The target is an HTH deoR-type domain-containing protein from Eubacteriales: MQGTAERRAEIMKKLCRRRKDTIGNLAHELGVSERTVRRDLEALSLSEPIYTQSGRYGGGVYVDEGYSLSRMYMTEEELNVLHKLADFADKQDPCTLSEEEKKQLRAMIAVYTKPKINRKGV

The starting binder is an antibody Fv, numbered sequentially along each chain: VH: QVQLQQSGAELVRPGTSVKVSCKASGYDFTNSSMEWIKQRPGQGLEWIGVIIPARGYTNYNEKFRVKATLTADKSSSTAYMQLSSLTSDDSAVYFCARILDDYWGQGTLVTVSA VL: DIVMTQAAPSVPVTPGESVSISCRSSKSLLESNGDTNLFWFLQRPGQSPQVLIYRASNRASGVPDRFSGSGSGTAFTLRISRVEAEDVGVYYCMQNPEIRLTFGSGTRLEIK

Structure prediction before any mutation:
Amino acid sequence: MQGTAERRAEIMKKLCRRRKDTIGNLAHELGVSERTVRRDLEALSLSEPIYTQSGRYGGGVYVDEGYSLSRMYMTEEELNVLHKLADFADKQDPCTLSEEEKKQLRAMIAVYTKPKINRKGV
Amino acid sequence: QVQLQQSGAELVRPGTSVKVSCKASGYDFTNSSMEWIKQRPGQGLEWIGVIIPARGYTNYNEKFRVKATLTADKSSSTAYMQLSSLTSDDSAVYFCARILDDYWGQGTLVTVSA
Amino acid sequence: DIVMTQAAPSVPVTPGESVSISCRSSKSLLESNGDTNLFWFLQRPGQSPQVLIYRASNRASGVPDRFSGSGSGTAFTLRISRVEAEDVGVYYCMQNPEIRLTFGSGTRLEIK
């Protein structure tokens, strides 16, 4: 059973990946009532750019164009330190980090590195 | 009963701006989406964008991101679309609509003429 | 953006006969919940558009059962049986799996 914070984070992850979903489908996938999902969306909408569109023939919950999950990205200096540590760990023999832990370190660096912007005309 | 009443036809000069209004009644205007649609004479439908008045959320077709500005006045339940730097390509009928509910304004003809 | 293609700009029909109108999308319109968010609209001369079909196959309120929609994924068909004079107009498909809507170019139904 997910806690409320974990469930709300999952809702945001699903919406950012899918760009749109319905309250019914979110409730089904999360194993909670539609009332619970509506409460979650109300809470999320205070700080997240999500929007509900309704109508007789369609609608859903949407995330704003181009929005990805908010992330505090590391500075260049912070990234440089972590890259040095990751490089050191890769070369150290014996190393206290397992191969799986080394993979996790590299994955964390990738997650917190600011994505490059694909620009056209800006 | 849902009604979307648009402002009247506009005859305007190139290089100017025009603002089309859409007065809504019969539903929760503030918390509901409204779409704007362009239709040039004898041509198809183009989606311009959507507004959700409560927080001023807008999303635009990239083709219209610079051309069109969508706003709303919650106190009067009136949505607006402003078109800037008008050219002859902007001559069209413009609809406000709640597309997913099948409620449409009557359309506003904008004619851009030298 | 999802491109909606209606290859036929017009379709002639004899009153009382049946006609089919095709639409294709550049990307699957299937959503995670199993719905296919494809709409069909009719615009009669001088009028605003109206919804005929939503979610690919469901008739909107007040739409006669001689209108039916089919298809999934990227290929869709609107069928009109026993065509009547009031059916003259332009038929558009539209997608809504995203907040940004796109329409097909339209297919004009002509009475022979």
């Amino acid at each position: 059973m997910q806690g409320t914070a974990e469930r709300r984070a999952e809702i945001m992850k699903k919406l950012c990946r899918r760009r749109k979903d319905t309250i019914g489908n979110l409730a089904h996938e999360l194993g909670v009532s539609e009332r619970t999902v509506r409460r979650d969306l109300e809470a999320l909408s205070l700080s997240e750019p999500i929007y509900t569109q309704s109508g007789r023939y369609g609608g859903g919950v949407y995330v704003d164009e181009g929005y990805s999950l908010s992330r505090m990205y590391m500075t260049e200096e912070e990234l440089n330190v972590l890259h040095k540590l990751a490089d050191f760990a890769d070369k150290q023999d014996p190393c206290t980090l397992s191969e799986e832990e080394k993979k996790q370190l590299r994955a964390m660096i990738a997650v917190y590195t600011k994505p490059k912007i694909n620009r056209k005309g800006v | 009963q849902v009604q979307l009443q648009q402002s009247g036809a506009e005859l305007v000069r190139p290089g100017t701006s025009v603002k089309v209004s859409c007065k809504a009644s019969g539903y929760d205007f503030t918390n509901s989406s409204m779409e704007w649609i362009k239709q040039r004479p004898g041509q198809g439908l183009e989606w311009i964008g959507v507004i959700i008045p409560a927080r001023g959320y807008t999303n635009y077709n990239e083709k219209f991101r610079v051309k069109a500005t969508l706003t709303a006045d919650k106190s009067s339940s009136t949505a607006y679309m402003q078109l800037s730097s008008l050219t002859s390509d902007d001559s069209a009928v413009y609809f406000c609509a709640r597309i997913l509910d099948d409620y449409w304004g009557q359309g506003t003809l904008v004619t851009v003429s030298a | 953006d999802i491109v909606m293609t209606q290859a036929a700009p017009s379709v002639p029909v004899t009153p009382g006969e049946s006609v089919s109108i095709s639409c294709r999308s550049s990307k699957s319109l299937l959503e995670s919940n199993g719905d296919t968010n494809l709409f069909w609209f009719l615009q009669r001369p001088g009028q605003s558009p109206q919804v005929l079909i939503y979610r690919a196959s469901n008739r909107a309120s007040g739409v006669p059962d001689r209108f039916s929609g089919s298809g999934s994924g990227t290929a869709f068909t609107l069928r009109i049986s026993r065509v009547e004079a009031e059916d003259v107009g332009v038929y558009y498909c539209m997608q809504n799996p995203e907040i940004r809507l796109t329409f097909g170019s339209g297919t004009r139904l002509e009475i022979k």

The site centres on a target strand carrying Tyr51 and Gln53 and the glycine-rich loop after it, which displays Arg56 and Tyr57. In the starting design, CDR-H2 lies against target Tyr51, CDR-H1 hydrogen-bonds to target Gln53, and CDR-H3 follows the loop. VL surrounds target Tyr57 and also reaches target Lys20 and Asn25. All structures and binding outcomes here are computed predictions, not measurements.

True or false: compared with the starting design, VH Leu100→Gln/VL Ala60→Met changes binding very little. False; predicted binding deteriorates sharply. VH Leu100, in CDR-H3, rests against target Gln53 and Gly58 and pairs its backbone with the target loop, while VL Ala60 touches target Tyr57. The variant cannot be placed reliably, so its contacts are unknown. Glutamine may be too polar or methionine too bulky, and neither is kept.

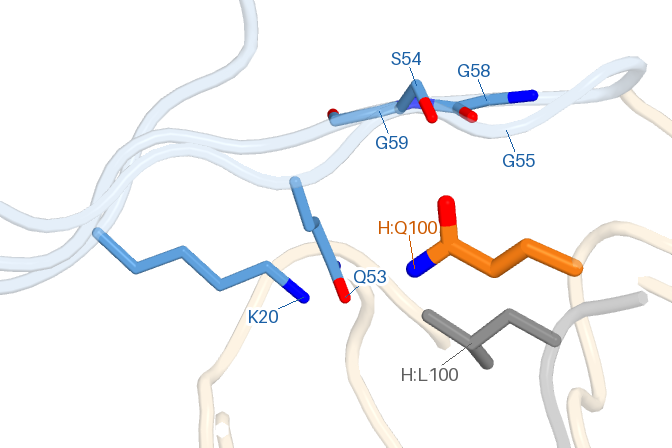
VH Leu100→Gln, with the old side chain gray, the new one orange, and target residues including Lys20, Gln53 and Gly58 blue. Each close-up shows one of several predicted models, with close polar atoms joined by dashes; the text counts only contacts that most of the models share.

Is VH Arg55→Lys better, worse or the same as the best design so far? About the same, by prediction. Both residues lie against target Tyr51 from CDR-H2. Arginine's hydrogen bonds to the backbone of target Ser45 and Ile50 give way to one from the lysine's backbone to target Asn118, apparently an even trade. The starting design stays.

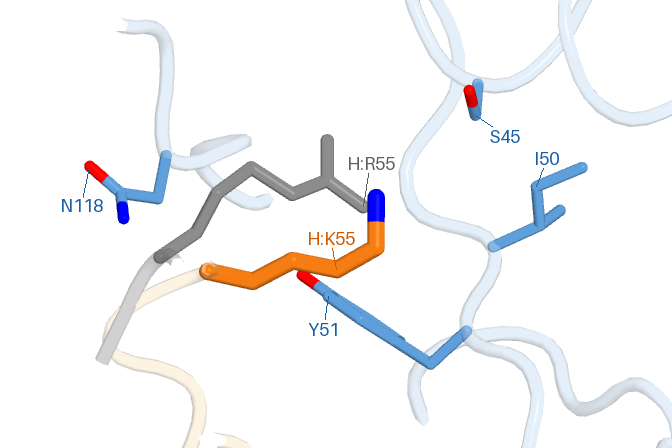
VH Arg55→Lys near target Ser45, Ile50, Tyr51 and Asn118, with the old binder laid onto the new pose.

Does binding survive VH Ser33→Gln/VL Tyr54→Arg/VL Ser61→Thr intact? No, it is predicted to weaken greatly. Beforehand, VH Ser33 hydrogen-bonds to target Gln53, while VL Tyr54 and the backbone of VL Ser61 hold target Tyr57. No dependable pose emerges afterwards. Disturbing both patches may be too much, but no single swap can be blamed, and all are dropped.

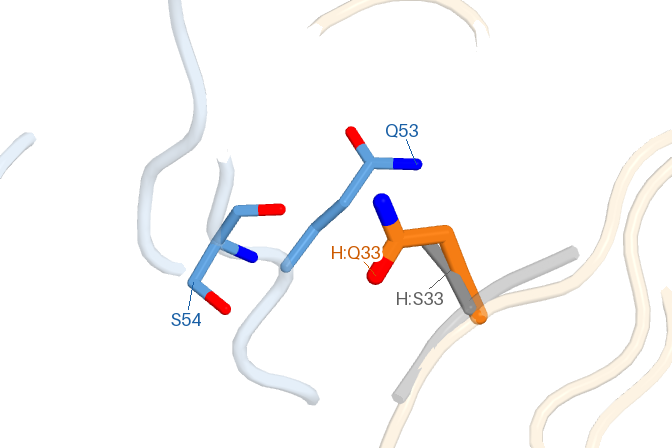
VH Ser33→Gln near target Gln53 and Ser54, with the variant laid onto the earlier design's pose.

Would you call VH Asp102→Gly affinity-enhancing, affinity-reducing or affinity-neutral? Neutral, in the model. This CDR-H3 aspartate leans on target Tyr57, whereas glycine only grazes the loop, and VL Ser32 loses its hydrogen bond to target Asn25. The aspartate side chain seems dispensable, but removing it gains nothing, so it remains.

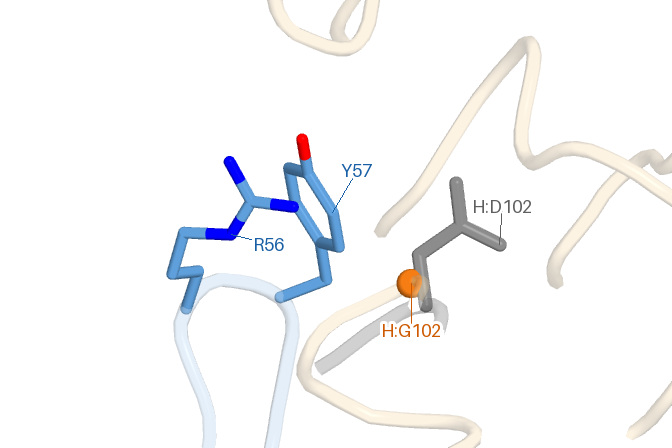
VH Asp102→Gly beside target Arg56 and Tyr57.

Does VH Leu100→Tyr/VL Glu31→Gln/VL Ser32→Asn reduce affinity? No, predicted affinity rises, and this becomes the best design so far. VH Tyr100 keeps leucine's contacts, extends over target Gly59 and hydrogen-bonds to target Lys20. Glycines leave the backbone exposed, which may suit a flat ring.

In CDR-L1, VL Gln31 trades a salt bridge with target Lys20 for hydrogen bonds to target Asp21 and Thr22, removing a negative charge near that aspartate. VL Asn32 reaches target His28 and Glu29 as well as Asn25. This trial alone cannot divide the credit.

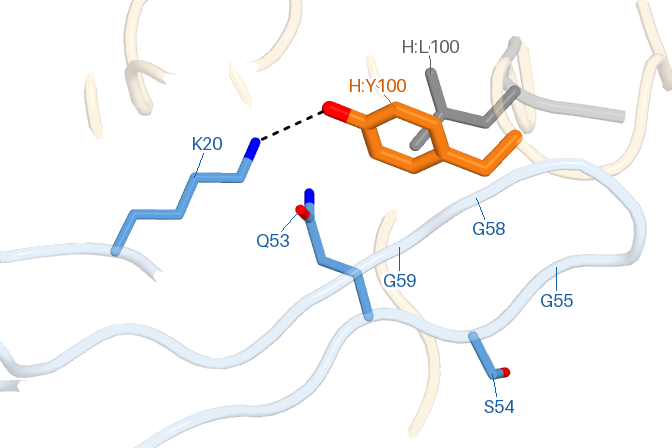
VH Leu100→Tyr among target Lys20, Gln53, Gly58 and Gly59.

If you tried VH Tyr57→Phe, what would you anticipate? Essentially no change is predicted. Without its hydroxyl, this CDR-H2 ring still meets target Tyr51 but loses touch with target Tyr62 and Asp64. Those two packing contacts seem to add little. The tyrosine stays.

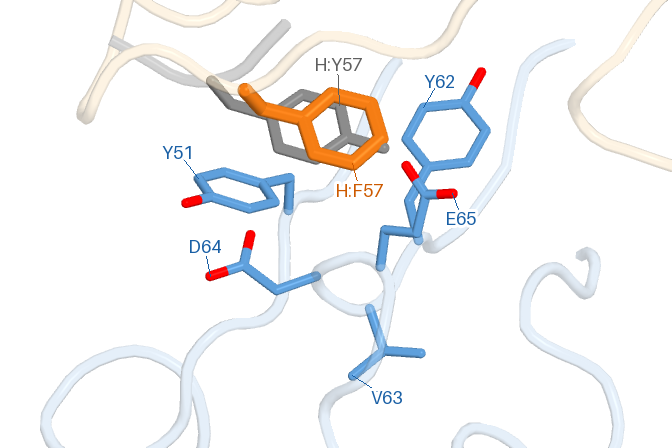
VH Tyr57→Phe near target Tyr51, Tyr62 and Asp64.

True or false: VH Ser33→Asn/VL Glu98→Trp/VL Ile99→Glu makes little difference. False; modelled binding deteriorates, and the swaps are discarded. VH position 33 still touches target Gln53, and VL position 98 remains at the fringe. The clearest change is at VL position 99, in CDR-L3, where packing against target Arg19, Lys20 and Tyr62 gives way to a backbone hydrogen bond to Lys20. Losing isoleucine's nonpolar surface is a plausible cause, though it is not tested alone.

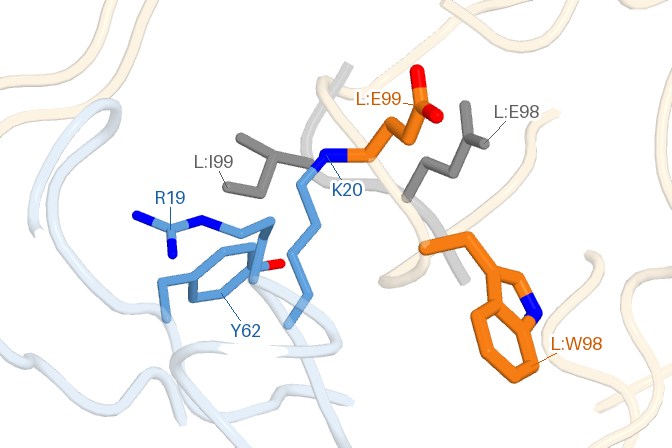
VL Glu98→Trp/VL Ile99→Glu beside target Arg19, Lys20 and Tyr62.

Is the reversal VL Asn32→Ser better, worse or the same as the best design so far? The prediction is about the same. Serine makes the same contacts with target Asn25, His28 and Glu29, partly through its backbone. The earlier gain therefore probably comes from VH Tyr100, VL Gln31 or both. VL Asn32 is retained.

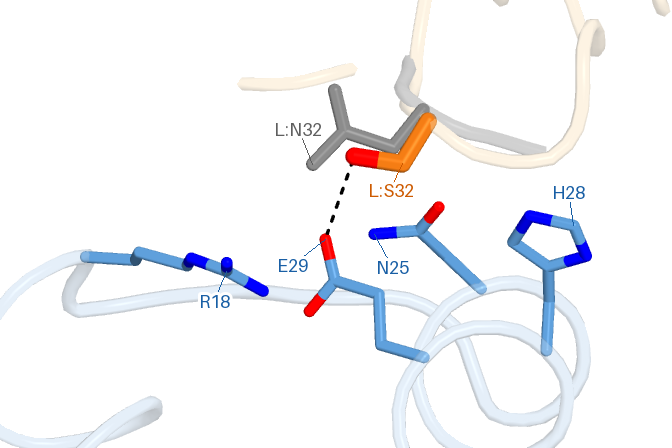
VL Asn32→Ser near target Asn25, His28 and Glu29.

Does binding come through VH Glu35→Ile intact? No, it weakens in the model. This CDR-H1 glutamate hydrogen-bonds to target Gln53, which an isoleucine side chain cannot do. The pose shifts, VH Tyr100 loses its bond to target Lys20, and VL Asn32 loses some contact with target His28 and Glu29. The glutamate appears to help position the whole Fv, and it stays.

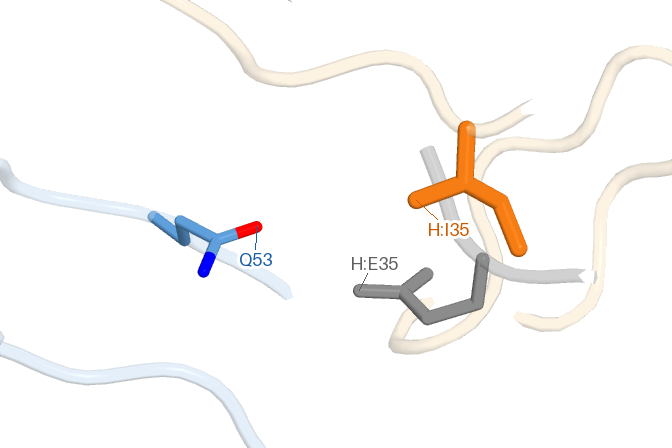
VH Glu35→Ile beside target Gln53.

How would you categorise VH Arg55→Lys/VL Pro97→Ser: enhancing, reducing or neutral? Affinity-enhancing, by prediction, and both swaps are carried forward. VH Lys55 still lies against target Tyr51, here without arginine's bond to the backbone of target Ile50. VL position 97, in CDR-L3, only brushes target Lys20 before and after. These contacts do not explain the gain. Lysine alone was neutral in the starting design, which hints at the serine or the combination.

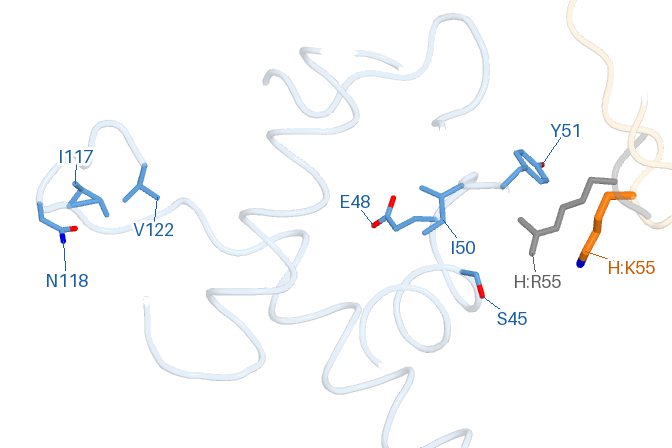
VH Arg55→Lys near target Ser45, Ile50 and Tyr51.

Does VH Asp101→Ser/VH Asp102→Glu/VL Tyr54→His lower affinity? Yes, computed affinity falls steeply, and none is kept. VH Asp101, in CDR-H3, sits against target Gly55 and holds target Arg56 through hydrogen bonds and a salt bridge, whereas serine scarcely reaches them. VH Glu102 and VL His54 both maintain contact with target Tyr57. The visible loss is at VH position 101, but with three swaps together it need not be the cause.

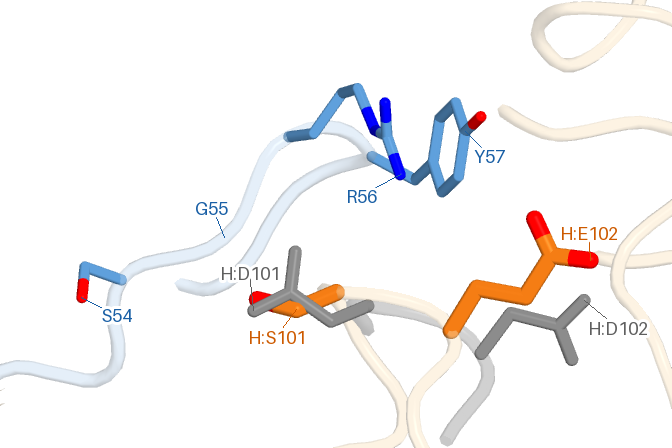
VH Asp101→Ser/VH Asp102→Glu along target Ser54, Gly55, Arg56 and Tyr57.

What would you expect from VH Tyr57→His? A predicted improvement, giving a new best design so far. Histidine keeps the packing against target Tyr51 and Tyr62, lets go of target Asp64 and adds a hydrogen bond to target Tyr62. Since phenylalanine brought no gain here, the benefit probably comes from a smaller ring with a well-placed polar nitrogen.

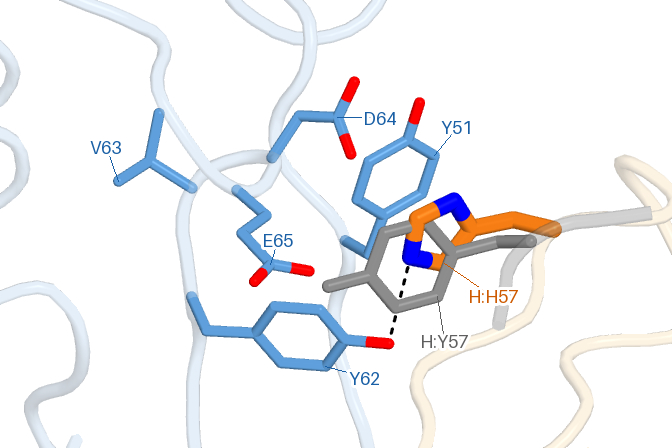
VH Tyr57→His near target Tyr51, Tyr62 and Asp64.

True or false: VH Tyr103→Ala changes binding very little. True, as computed. This tyrosine at the end of CDR-H3 only skims target Arg56, and alanine makes no lasting contact, so there seems little to lose. VH Arg98 gains a bond to the backbone of target Ser54 without evident benefit. The swap is not adopted.

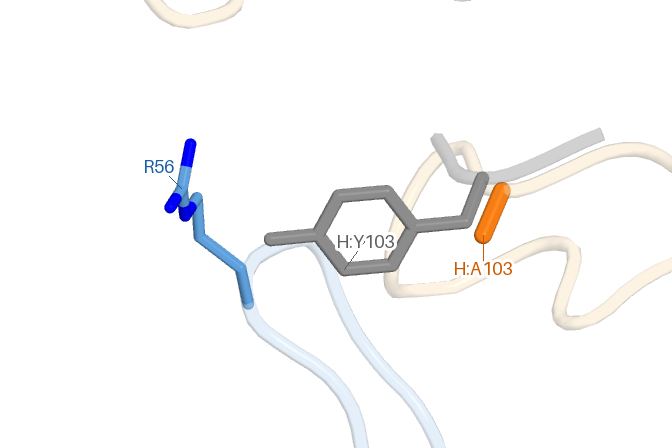
VH Tyr103→Ala near target Arg56.

Is VH His57→Asn/VH Asp101→Pro better, worse or the same as the best design so far? Far worse, in the prediction, and it is dropped. VH Asn57 touches target Tyr51 but loses target Tyr62. VH Pro101, which has no backbone NH to donate, gives up the contacts with target Gly55 and Arg56. The pose moves, and VH Ser33 and Glu35 both lose their bonds to target Gln53. Proline may distort CDR-H3, though either swap could contribute.

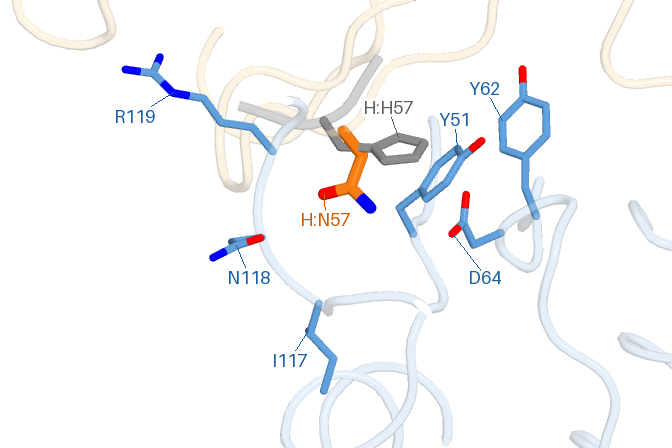
VH His57→Asn near target Tyr51, Tyr62 and Asp64.

Does binding survive VL Phe39→Tyr? Yes, it is predicted to remain intact. This CDR-L1 ring still rests on target Tyr57, and the new hydroxyl bonds to that residue's backbone. The bond may only repay the cost of taking the hydroxyl out of water. With no gain, phenylalanine stays.

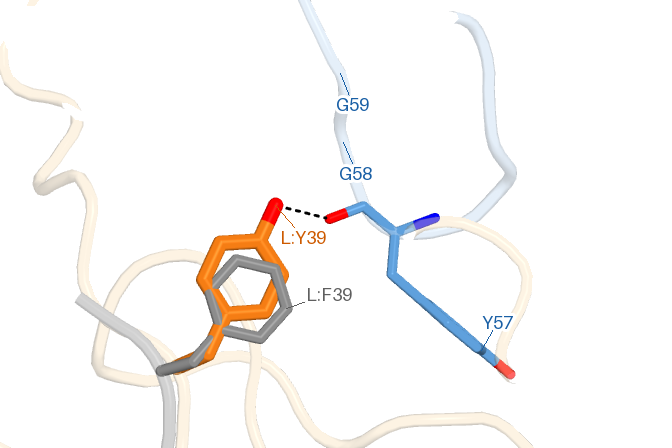
VL Phe39→Tyr beside target Tyr57, Gly58 and Gly59.

Is VH Asp101→Ser/VL Tyr54→His affinity-enhancing, affinity-reducing or affinity-neutral? Neutral, by prediction, so the design is unchanged. Serine again gives up the hydrogen bonds to target Arg56, histidine still meets target Tyr57, and VH Ser33 loses its bond to target Gln53. The earlier steep fall with these swaps thus points to VH Asp102→Glu, alone or in combination, although VH position 57 has also changed since then.

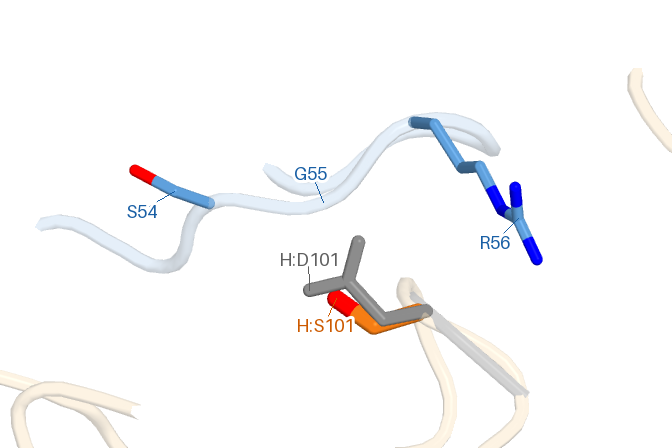
VH Asp101→Ser near target Ser54, Gly55 and Arg56, with the old binder laid onto the new pose.

Does VH Asp102→Tyr reduce affinity? Yes, predicted affinity decreases, and aspartate stays. Both residues touch target Tyr57. VH Ser33 loses its bond to target Gln53, but that also happens in the preceding neutral trial, so the contacts offer no clear explanation. With glycine tolerated and glutamate under suspicion, this position may have little room for anything larger than aspartate.

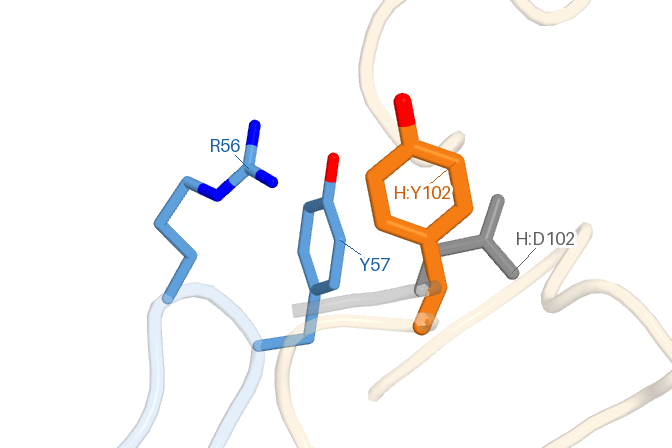
VH Asp102→Tyr beside target Arg56 and Tyr57.

The best design overall carries VH Arg55→Lys/Tyr57→His/Leu100→Tyr and VL Glu31→Gln/Ser32→Asn/Pro97→Ser, and is predicted to bind far better than the start. Its sequence is: VH: QVQLQQSGAELVRPGTSVKVSCKASGYDFTNSSMEWIKQRPGQGLEWIGVIIPAKGHTNYNEKFRVKATLTADKSSSTAYMQLSSLTSDDSAVYFCARIYDDYWGQGTLVTVSA VL: DIVMTQAAPSVPVTPGESVSISCRSSKSLLQNNGDTNLFWFLQRPGQSPQVLIYRASNRASGVPDRFSGSGSGTAFTLRISRVEAEDVGVYYCMQNSEIRLTFGSGTRLEIK

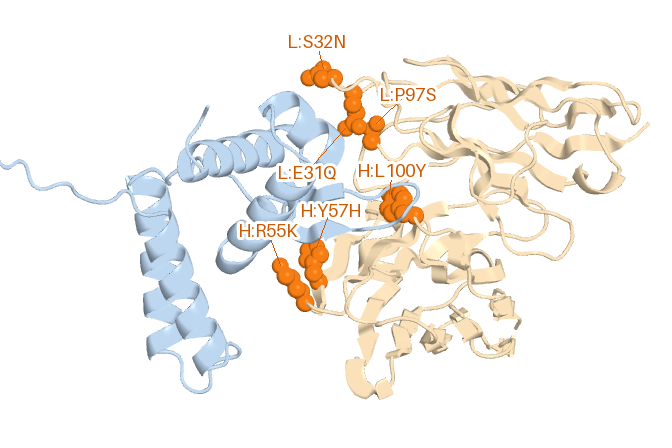
The final complex, with the target pale blue, the binder pale orange, and side chains that differ from the start as orange spheres.

Against this target, the predictions favor a hydrogen-bonding glutamate at VH position 35 for target Gln53, with a small serine nearby at VH position 33, and a histidine at VH position 57 for target Tyr51 and Tyr62. They also favor VH Tyr100 across the glycine-rich loop together with uncharged, polar VL Gln31 beside target Asp21 and Thr22. VH Lys55 with VL Ser97 helps for reasons that remain unclear. The best design keeps nonpolar VL Ile99 against target Lys20 and Tyr62, and rings at VL positions 39 and 54 around target Tyr57.

There is some latitude at VL position 32 and VH position 103, and serine can be tolerated at VH position 101. The predictions argue against isoleucine at VH position 35 and bulk at VH position 102. Less firmly, because the evidence comes from combined swaps, they discourage proline at VH position 101, glutamine at VH position 100, charges at VL positions 54 and 99, and larger side chains at VH position 33 and VL positions 60 and 61.